Mutating a minibinder against a YdhG-like domain-containing protein

The target is a YdhG-like domain-containing protein from Eubacteriales: MVHVTLTERIPEVPRITTVDAYIAEYNGDIQERLKKLRKLILDCSPDITEKISWGMPTFVLRGNLVHFSAQKRHIGFHPAPSAIEAFTSRLSGYKYSKGTVQFPNDKPIPYDLVREMVQFRVLENTAKGKRTEVL

The starting binder: MSLEDYAVAYKEALRRALELGLPRLARRILESTRDMLSSNYDNEEEIREMKYIFEMNKESIEEEIEEAERRQ

A model of the two together, with the target as the first chain:
């Protein structure tokens, strides 16, 4: 059993509580990518709201819809497993797993593909009415 | 401390360990977090999503740790 203690010395780490504050932690090209992703996601439906969940921007429409996060060398886009499965034929140039795709910082983000994946998730959540527990 | 609060805290501790050039500590933090998440039996979809996101990010973080270990 590893007893590495996260509680030992984390008393002063500030928590980011808004998407605005999250994006403000970055600058340059990365910040612009985050701003564009945020706008693109929100533009997919007027009913989408945003919050911070698990330390990252989280978008909600009848439950969690998509998330994204900035990592050292990529932005992770998390549209849930159903979207990854539905769009695998168009993800071959990216590293992806069951519910997540990585967009490297040194390659363009495929914003049209992202929009399609978000739109797919909007339809999926609207049809099922899931994720009211997020509220 | 909720599971979400713990997950946020591990990311900050891991980032700081790498900034301080302590890759062995970063590895222990990463492994401890994986063990904590895998022992969580909560079936809520949000918890399952976080486990998937952790697994995806884990590989990238392991590459950073290995790079830092090579600089030691």
């Amino acid at each position: 059993m590893v007893h590495v203690t996260l509680t030992e010395r984390i008393p002063e780490v500030p928590r980011i509580t808004t998407v605005d504050a999250y994006i403000a932690e970055y600058n340059g090209d990365i910040q612009e990518r985050l701003k564009k992703l945020r706008k693109l996601i929100l533009d997919c439906s007027p009913d989408i709201t945003e919050k911070i969940s698990w330390g990252m921007p989280t978008f909600v429409l009848r439950g969690n819809l998509v998330h994204f996060s900035a990592q050292k060398r990529h932005i992770g886009f998390h549209p849930a497993p159903s979207a990854i499965e539905a769009f695998t034929s168009r993800l071959s140039g990216y590293k992806y797993s069951k519910g997540t795709v990585q967009f490297p910082n040194d390659k363009p983000i495929p914003y049209d593909l992202v929009r399609e994946m978000v739109q797919f998730r909007v339809l999926e959540n609207t049809a099922k009415g899931k994720r009211t527990e997020v509220l | 401390m909720s599971l979400e609060d713990y997950a946020v805290a591990y990311k900050e501790a891991l980032r700081r360990a790498l900034e301080l050039g302590l890759p062995r500590l970063a590895r222990r933090i990463l492994e401890s977090t994986r063990d904590m998440l895998s022992s969580n039996y909560d079936n809520e979809e949000e918890i399952r999503e976080m486990k998937y996101i952790f697994e995806m990010n884990k590989e990238s973080i392991e590459e950073e740790i290995e790079e830092a270990e090579r600089r030691q």

Every structure and effect described here is a computer prediction, unconfirmed by experiment.

What does Met50Gln do in the binder's third helix?

Prediction: The calculation disfavors it. Neither the starting binder nor the mutant settles reliably on the target, so contacts cannot explain the loss. The starting design remains the baseline.

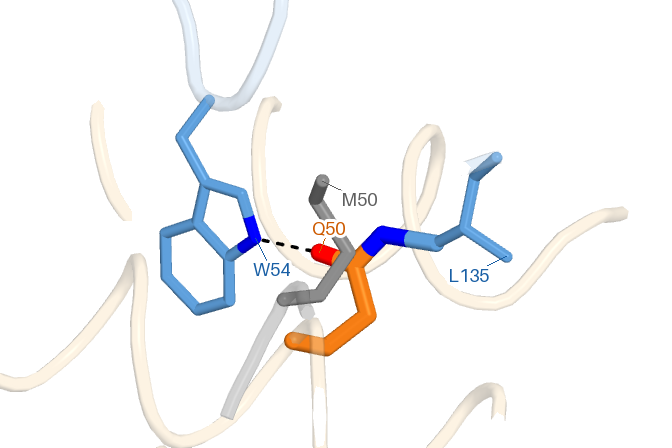
Met50Gln near target Trp54 and Leu135, with the old binder laid onto the new pose, the old side chain gray, the new one orange and target residues blue. Throughout, dashed lines are the polar contacts of just the one model drawn; the text follows the consensus of the predictions, so the two can differ.

What about Met56Asp, further along that helix?

Prediction: Predicted affinity is about unchanged. Exchanging a hydrophobic side chain for a short acidic one leaves the binder's placement uncertain, and the baseline stays.

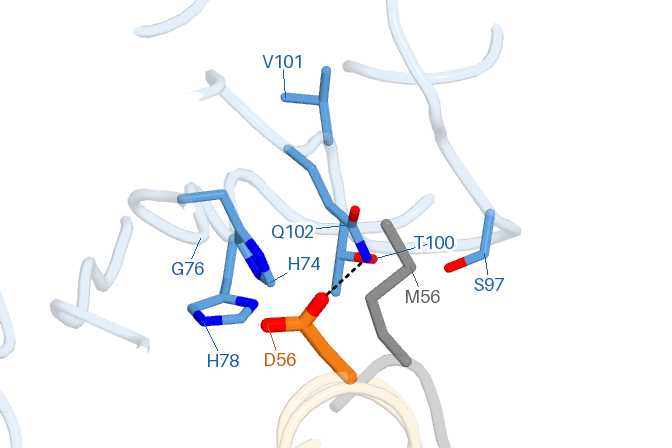
Met56Asp near target His74, His78, Ser97, Thr100 and Gln102.

How does a design with Glu12Ile in helix 1 and Ser39Asn in helix 2 fare?

Prediction: The predicted effect is positive, and both mutations enter the baseline. The binder now takes a defined position, with Ile12 against target Val13, while Asn39 makes no consistent contact. A branched hydrocarbon plausibly suits valine better than a charged glutamate does, but neither mutation is tested alone.

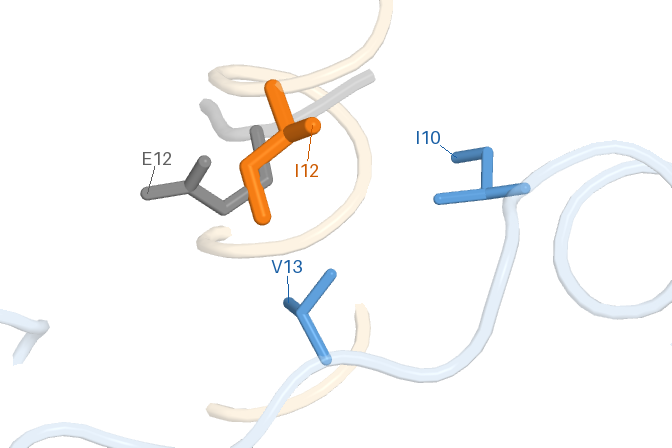
Glu12Ile beside target Ile10 and Val13.

What does Met50Gln do on this baseline?

Prediction: Predicted affinity falls, and methionine stays. Binder Met50 rests against target Trp54, whereas the glutamine design has no dependable placement. This baseline may rely on methionine's nonpolar contact with the ring, though that need not hold in other sequences.

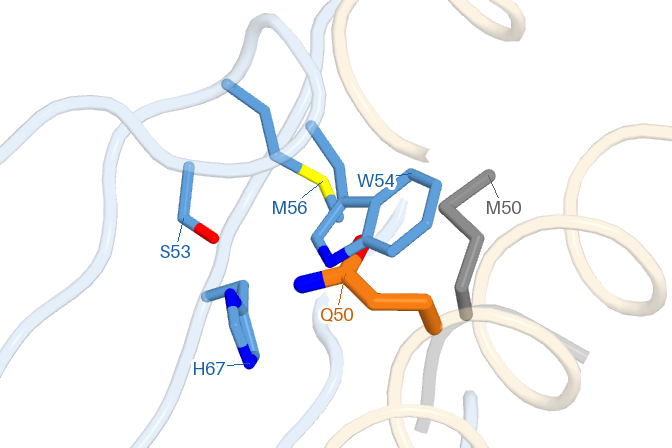
Met50Gln laid onto the earlier design's pose, near target Ser53, Trp54, Met56 and His67.

What follows from Glu4Arg in helix 1 together with Tyr52Trp in helix 3?

Prediction: The pair is predicted to be damaging and is dropped. Binder Glu4 lies against target Ser53 and Trp54 and hydrogen-bonds to the Trp54 backbone, while binder Tyr52 meets target Pro81 and Lys98. The mutant cannot be placed reliably. Losing the carboxylate's hydrogen bond or enlarging the ring could each be responsible.

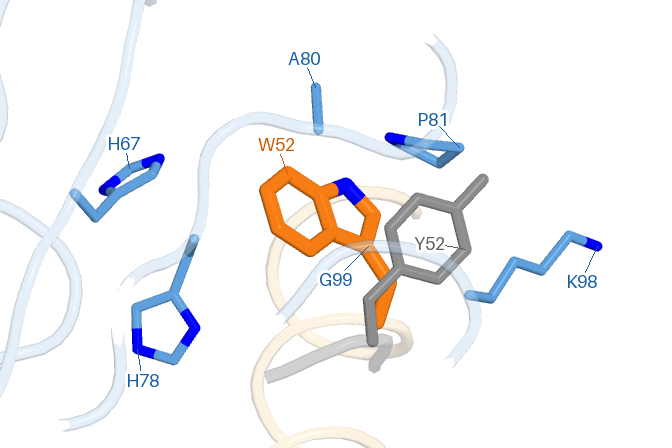
Tyr52Trp near target His78, Pro81, Lys98 and Gly99.

How does Met56Asp fare with Ile12 and Asn39 present in the binder?

Prediction: It brings a predicted gain and joins the baseline. Binder Met56 lies among target Lys95, Tyr96, Thr100 and Gln102. Aspartate still touches Thr100 and adds hydrogen bonds to it and to Gln102, suggesting that this patch rewards a polar partner once the binder is seated. Elsewhere, binder Asp5 comes into contact with target Arg15.

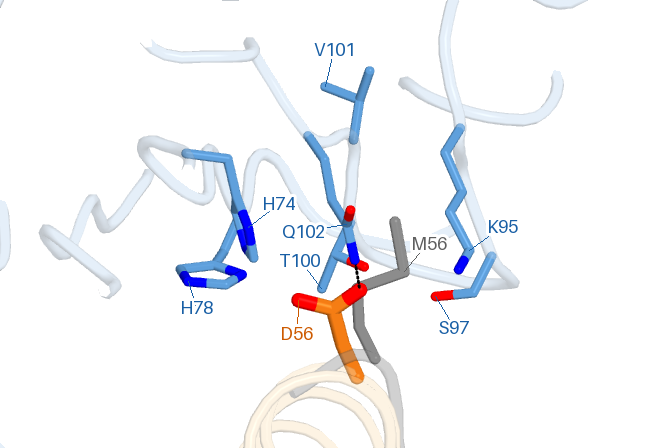
Met56Asp near target Lys95, Ser97, Thr100 and Gln102.

What happens with Leu3Arg and Arg16Tyr, both in helix 1?

Prediction: There is a large predicted loss, so neither is kept. Binder Leu3 leans on target Trp54, while binder Arg16 has no regular partner. After mutation the binding position is uncertain. Putting a charge in place of leucine beside the ring is a likely cause, but the tyrosine may contribute.

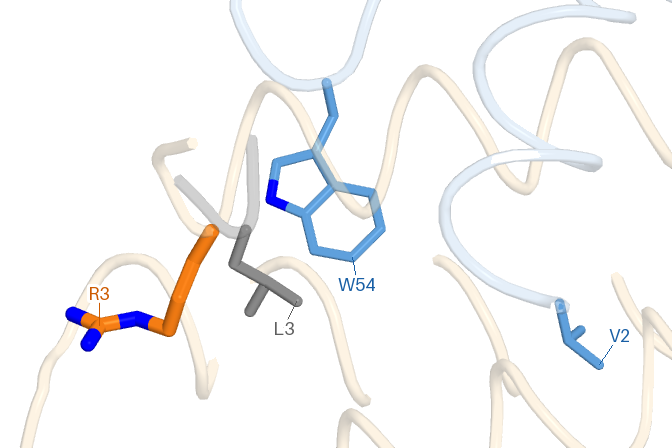
Leu3Arg beside target Val2 and Trp54.

What is the effect of Ala13Met in helix 1?

Prediction: The calculation strongly disfavors it, and alanine stays. Binder Ala13 only grazes target Ile10, and with methionine the binder loses its defined position. There may be too little room here for a long side chain.

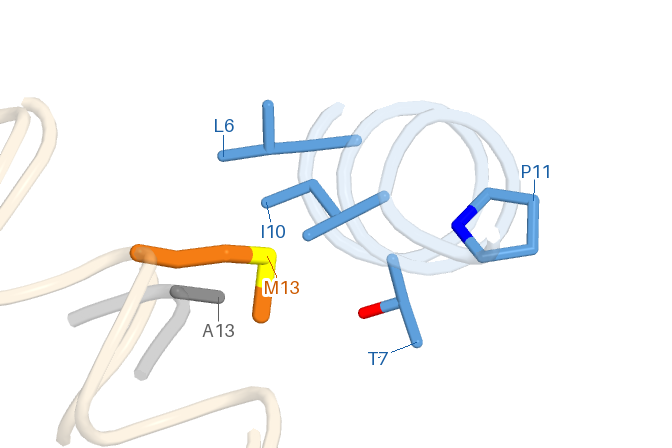
Ala13Met near target Leu6, Thr7, Ile10 and Pro11.

How does Leu3Gln fare on its own?

Prediction: The predicted effect is negative, and the baseline stands. Glutamine touches target Trp54, as leucine does. Binder Glu49 gains contact with target Asn64, but binder Asp5 leaves target Arg15 and binder Tyr52 loses its hydrogen bond to target Lys98. Position 3 seems to suit leucine's hydrocarbon better than an amide.

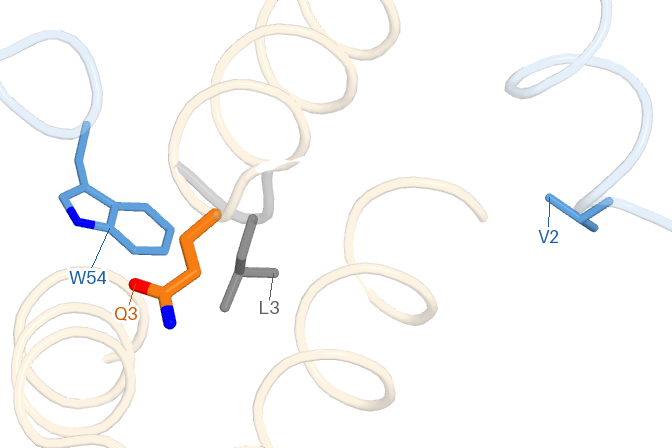
Leu3Gln beside target Val2 and Trp54.

What do Glu45Gln and Glu46Tyr do at the start of helix 3?

Prediction: Predicted affinity falls sharply, and both are discarded. Binder Glu45 forms a salt bridge with target Lys128, and binder Glu46 hydrogen-bonds to target Ser53 and Trp54. Without the two carboxylates, no reliable arrangement emerges. They probably help anchor this end of the helix, although their shares cannot be separated.

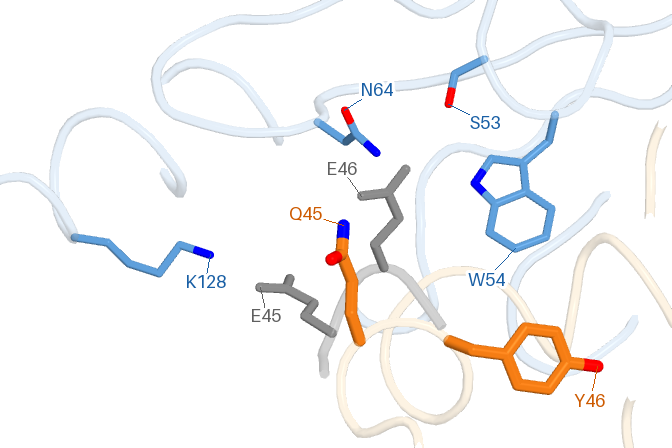
Glu45Gln and Glu46Tyr laid onto the earlier design's pose, near target Ser53, Trp54, Asn64 and Lys128.

What comes of Leu3Val with Ile12Ala in helix 1?

Prediction: The design is predicted to be highly damaging and is set aside. Binder Leu3 and Ile12 reach target Trp54 and Val13 respectively, and the mutant has no clear placement. Both replacements are nonpolar but smaller, so reach may matter at one or both positions.

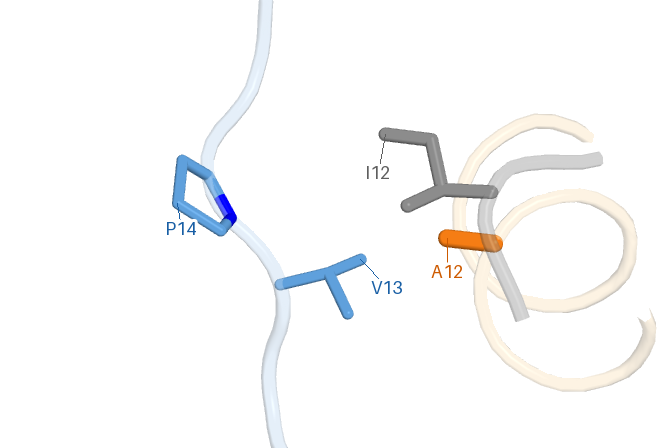
Ile12Ala beside target Val13 and Pro14.

What about Ser2Thr in the opening loop with Asp35Ala in helix 2?

Prediction: The pair is predicted to be advantageous and is carried forward. Neither position contacts the target consistently, before or after. Binder Tyr52 gains contact with target Gly99 and loses its hydrogen bond to target Lys98, while binder Asp5 parts from target Arg15. These shifts do not clearly explain the gain.

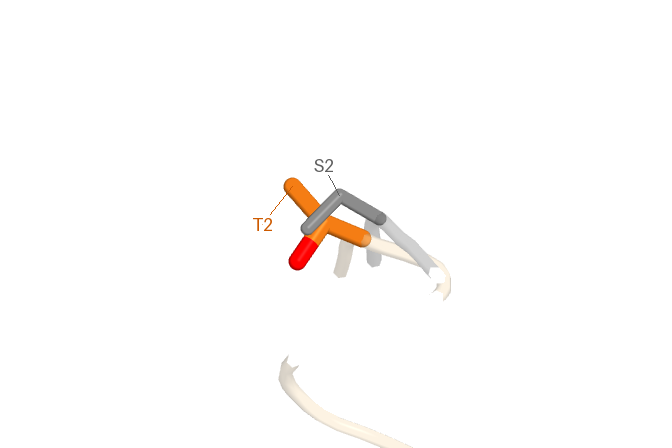
Ser2Thr, with no target residue close enough to draw.

How do Ser38Gly in helix 2 and Ser60Glu in helix 3 affect the design?

Prediction: The predicted effect is strongly negative, so both serines stay. Binder Ser38 has no stable target partner, and binder Ser60 just brushes target His74 and Gln102. The mutant's position is unresolved. Glycine might loosen its helix, or glutamate might crowd the target.

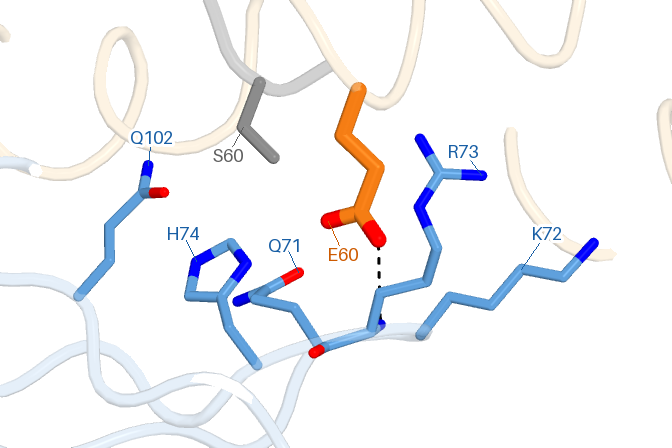
Ser60Glu near target Gln71, Lys72, Arg73, His74 and Gln102.

What does Glu44Asp do in the loop before helix 3?

Prediction: Predicted affinity rises, and Asp44 enters the baseline. Neither acid has a lasting target contact, and binder Ile47 loses its contact with target Trp54. The interface offers no evident reason for the improvement.

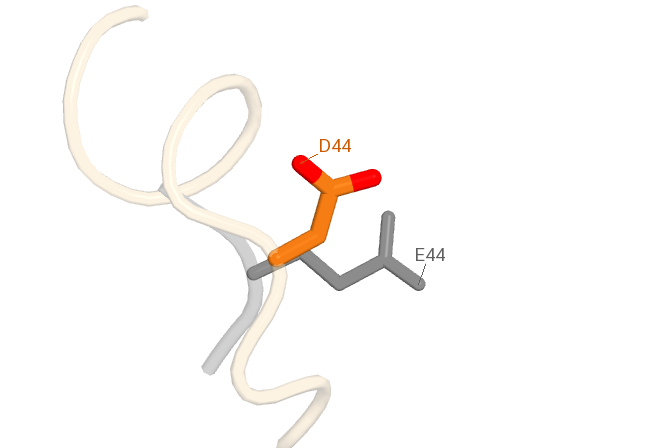
Glu44Asp, with no target residue near enough to show.

How does Met50Gln fare in the present sequence?

Prediction: This time the calculation favors it, and it is kept. Glutamine lies against target Trp54, as methionine does. Binder Glu46 gains a hydrogen bond to that tryptophan, while binder Tyr10 loses contact with target Leu6. Given the two earlier losses, the benefit appears to depend on the intervening mutations, which may steady the binder enough to accommodate an amide.

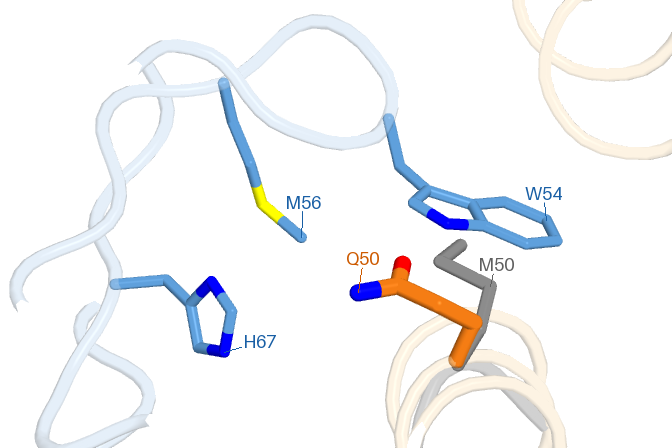
Met50Gln beside target Trp54, Met56 and His67.

What is the effect of Asp5Glu in helix 1?

Prediction: It is predicted to be tolerated, with no clear change, and the baseline keeps aspartate. The salt bridge from binder Asp5 to target Arg15 gives way to a hydrogen bond from the Glu5 backbone. Binder Glu63 also loses its salt bridge to target Lys95, so neither charge pair seems essential.

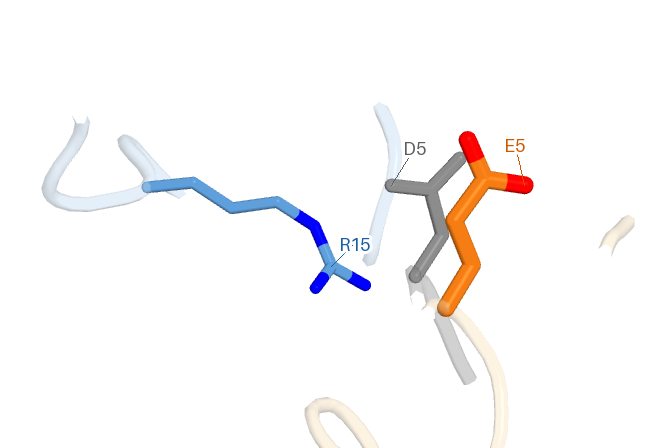
Asp5Glu beside target Arg15.

What happens with Glu45Gly in helix 3?

Prediction: The predicted loss is large, and glutamate stays. Binder Glu45 now only skims target Lys130, and glycine has no consistent contact. Further along, binder Asp56 loses hydrogen bonds to target Ser97 and the backbone of Gly99 and Thr100, and instead touches and hydrogen-bonds to target Gln102. Binder Asn57 also meets target Gln71. Glycine may destabilize the start of the helix and so alter how the rest sits.

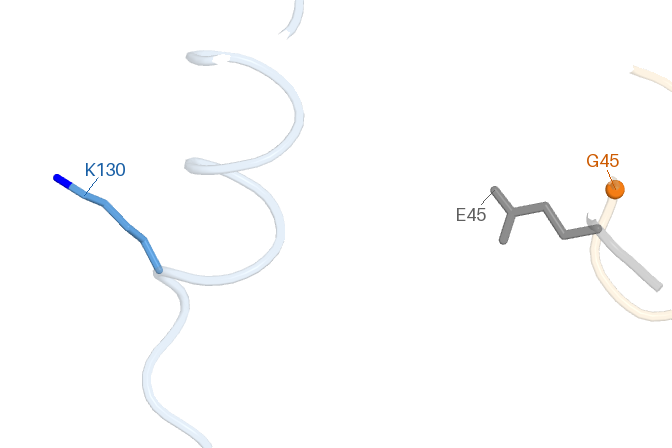
Glu45Gly near target Lys130.

The best design carries Ser2Thr, Glu12Ile, Asp35Ala, Ser39Asn, Glu44Asp, Met50Gln and Met56Asp. It has a confidently modelled interface and a large predicted gain over the start.

Its sequence: MTLEDYAVAYKIALRRALELGLPRLARRILESTRAMLSNNYDNDEEIREQKYIFEDNKESIEEEIEEAERRQ

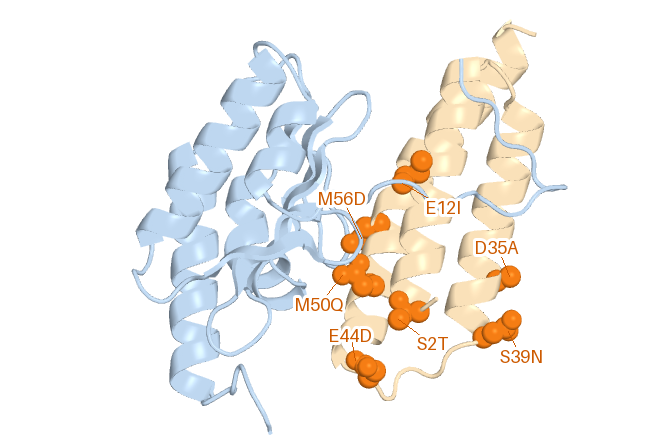
The whole final complex, with the target pale blue, the binder pale orange and side chains that differ from the start as orange spheres.

The predictions favor a binder that surrounds target Trp54. Binder Leu3, Ala7, Val8 and Leu37 supply nonpolar surface, Glu4 and Lys11 hydrogen-bond to its backbone, and Glu46 hydrogen-bonds to both it and target Ser53. Binder Gln50 also touches the tryptophan, but is favored over methionine only in the late baseline. Helix 1 covers a hydrophobic patch as well, with Ala9 and Tyr10 on target Ile10 and Ile12 on target Val13.

Along helix 3, the predictions favor a short acidic side chain at position 56, hydrogen-bonded to the target loop from Ser97 to Thr100. Binder Tyr52 sets its ring against target Pro81 and Gly99, Ile53 offers nonpolar bulk to target Met56, His67 and His78, and Glu49 hydrogen-bonds to target Asn64 and His67. Binder Glu59 and Glu63 pair with target Lys95, and Glu67 with target Arg73, although these three are never mutated.

The calculation disfavors glutamine at binder position 3, methionine at 13 and glycine at 45. Paired mutations suggest, less certainly, that a binder should also avoid shortening Leu3 or Ile12, removing the acids at 4 and 46, or enlarging the side chains at 52 and 60.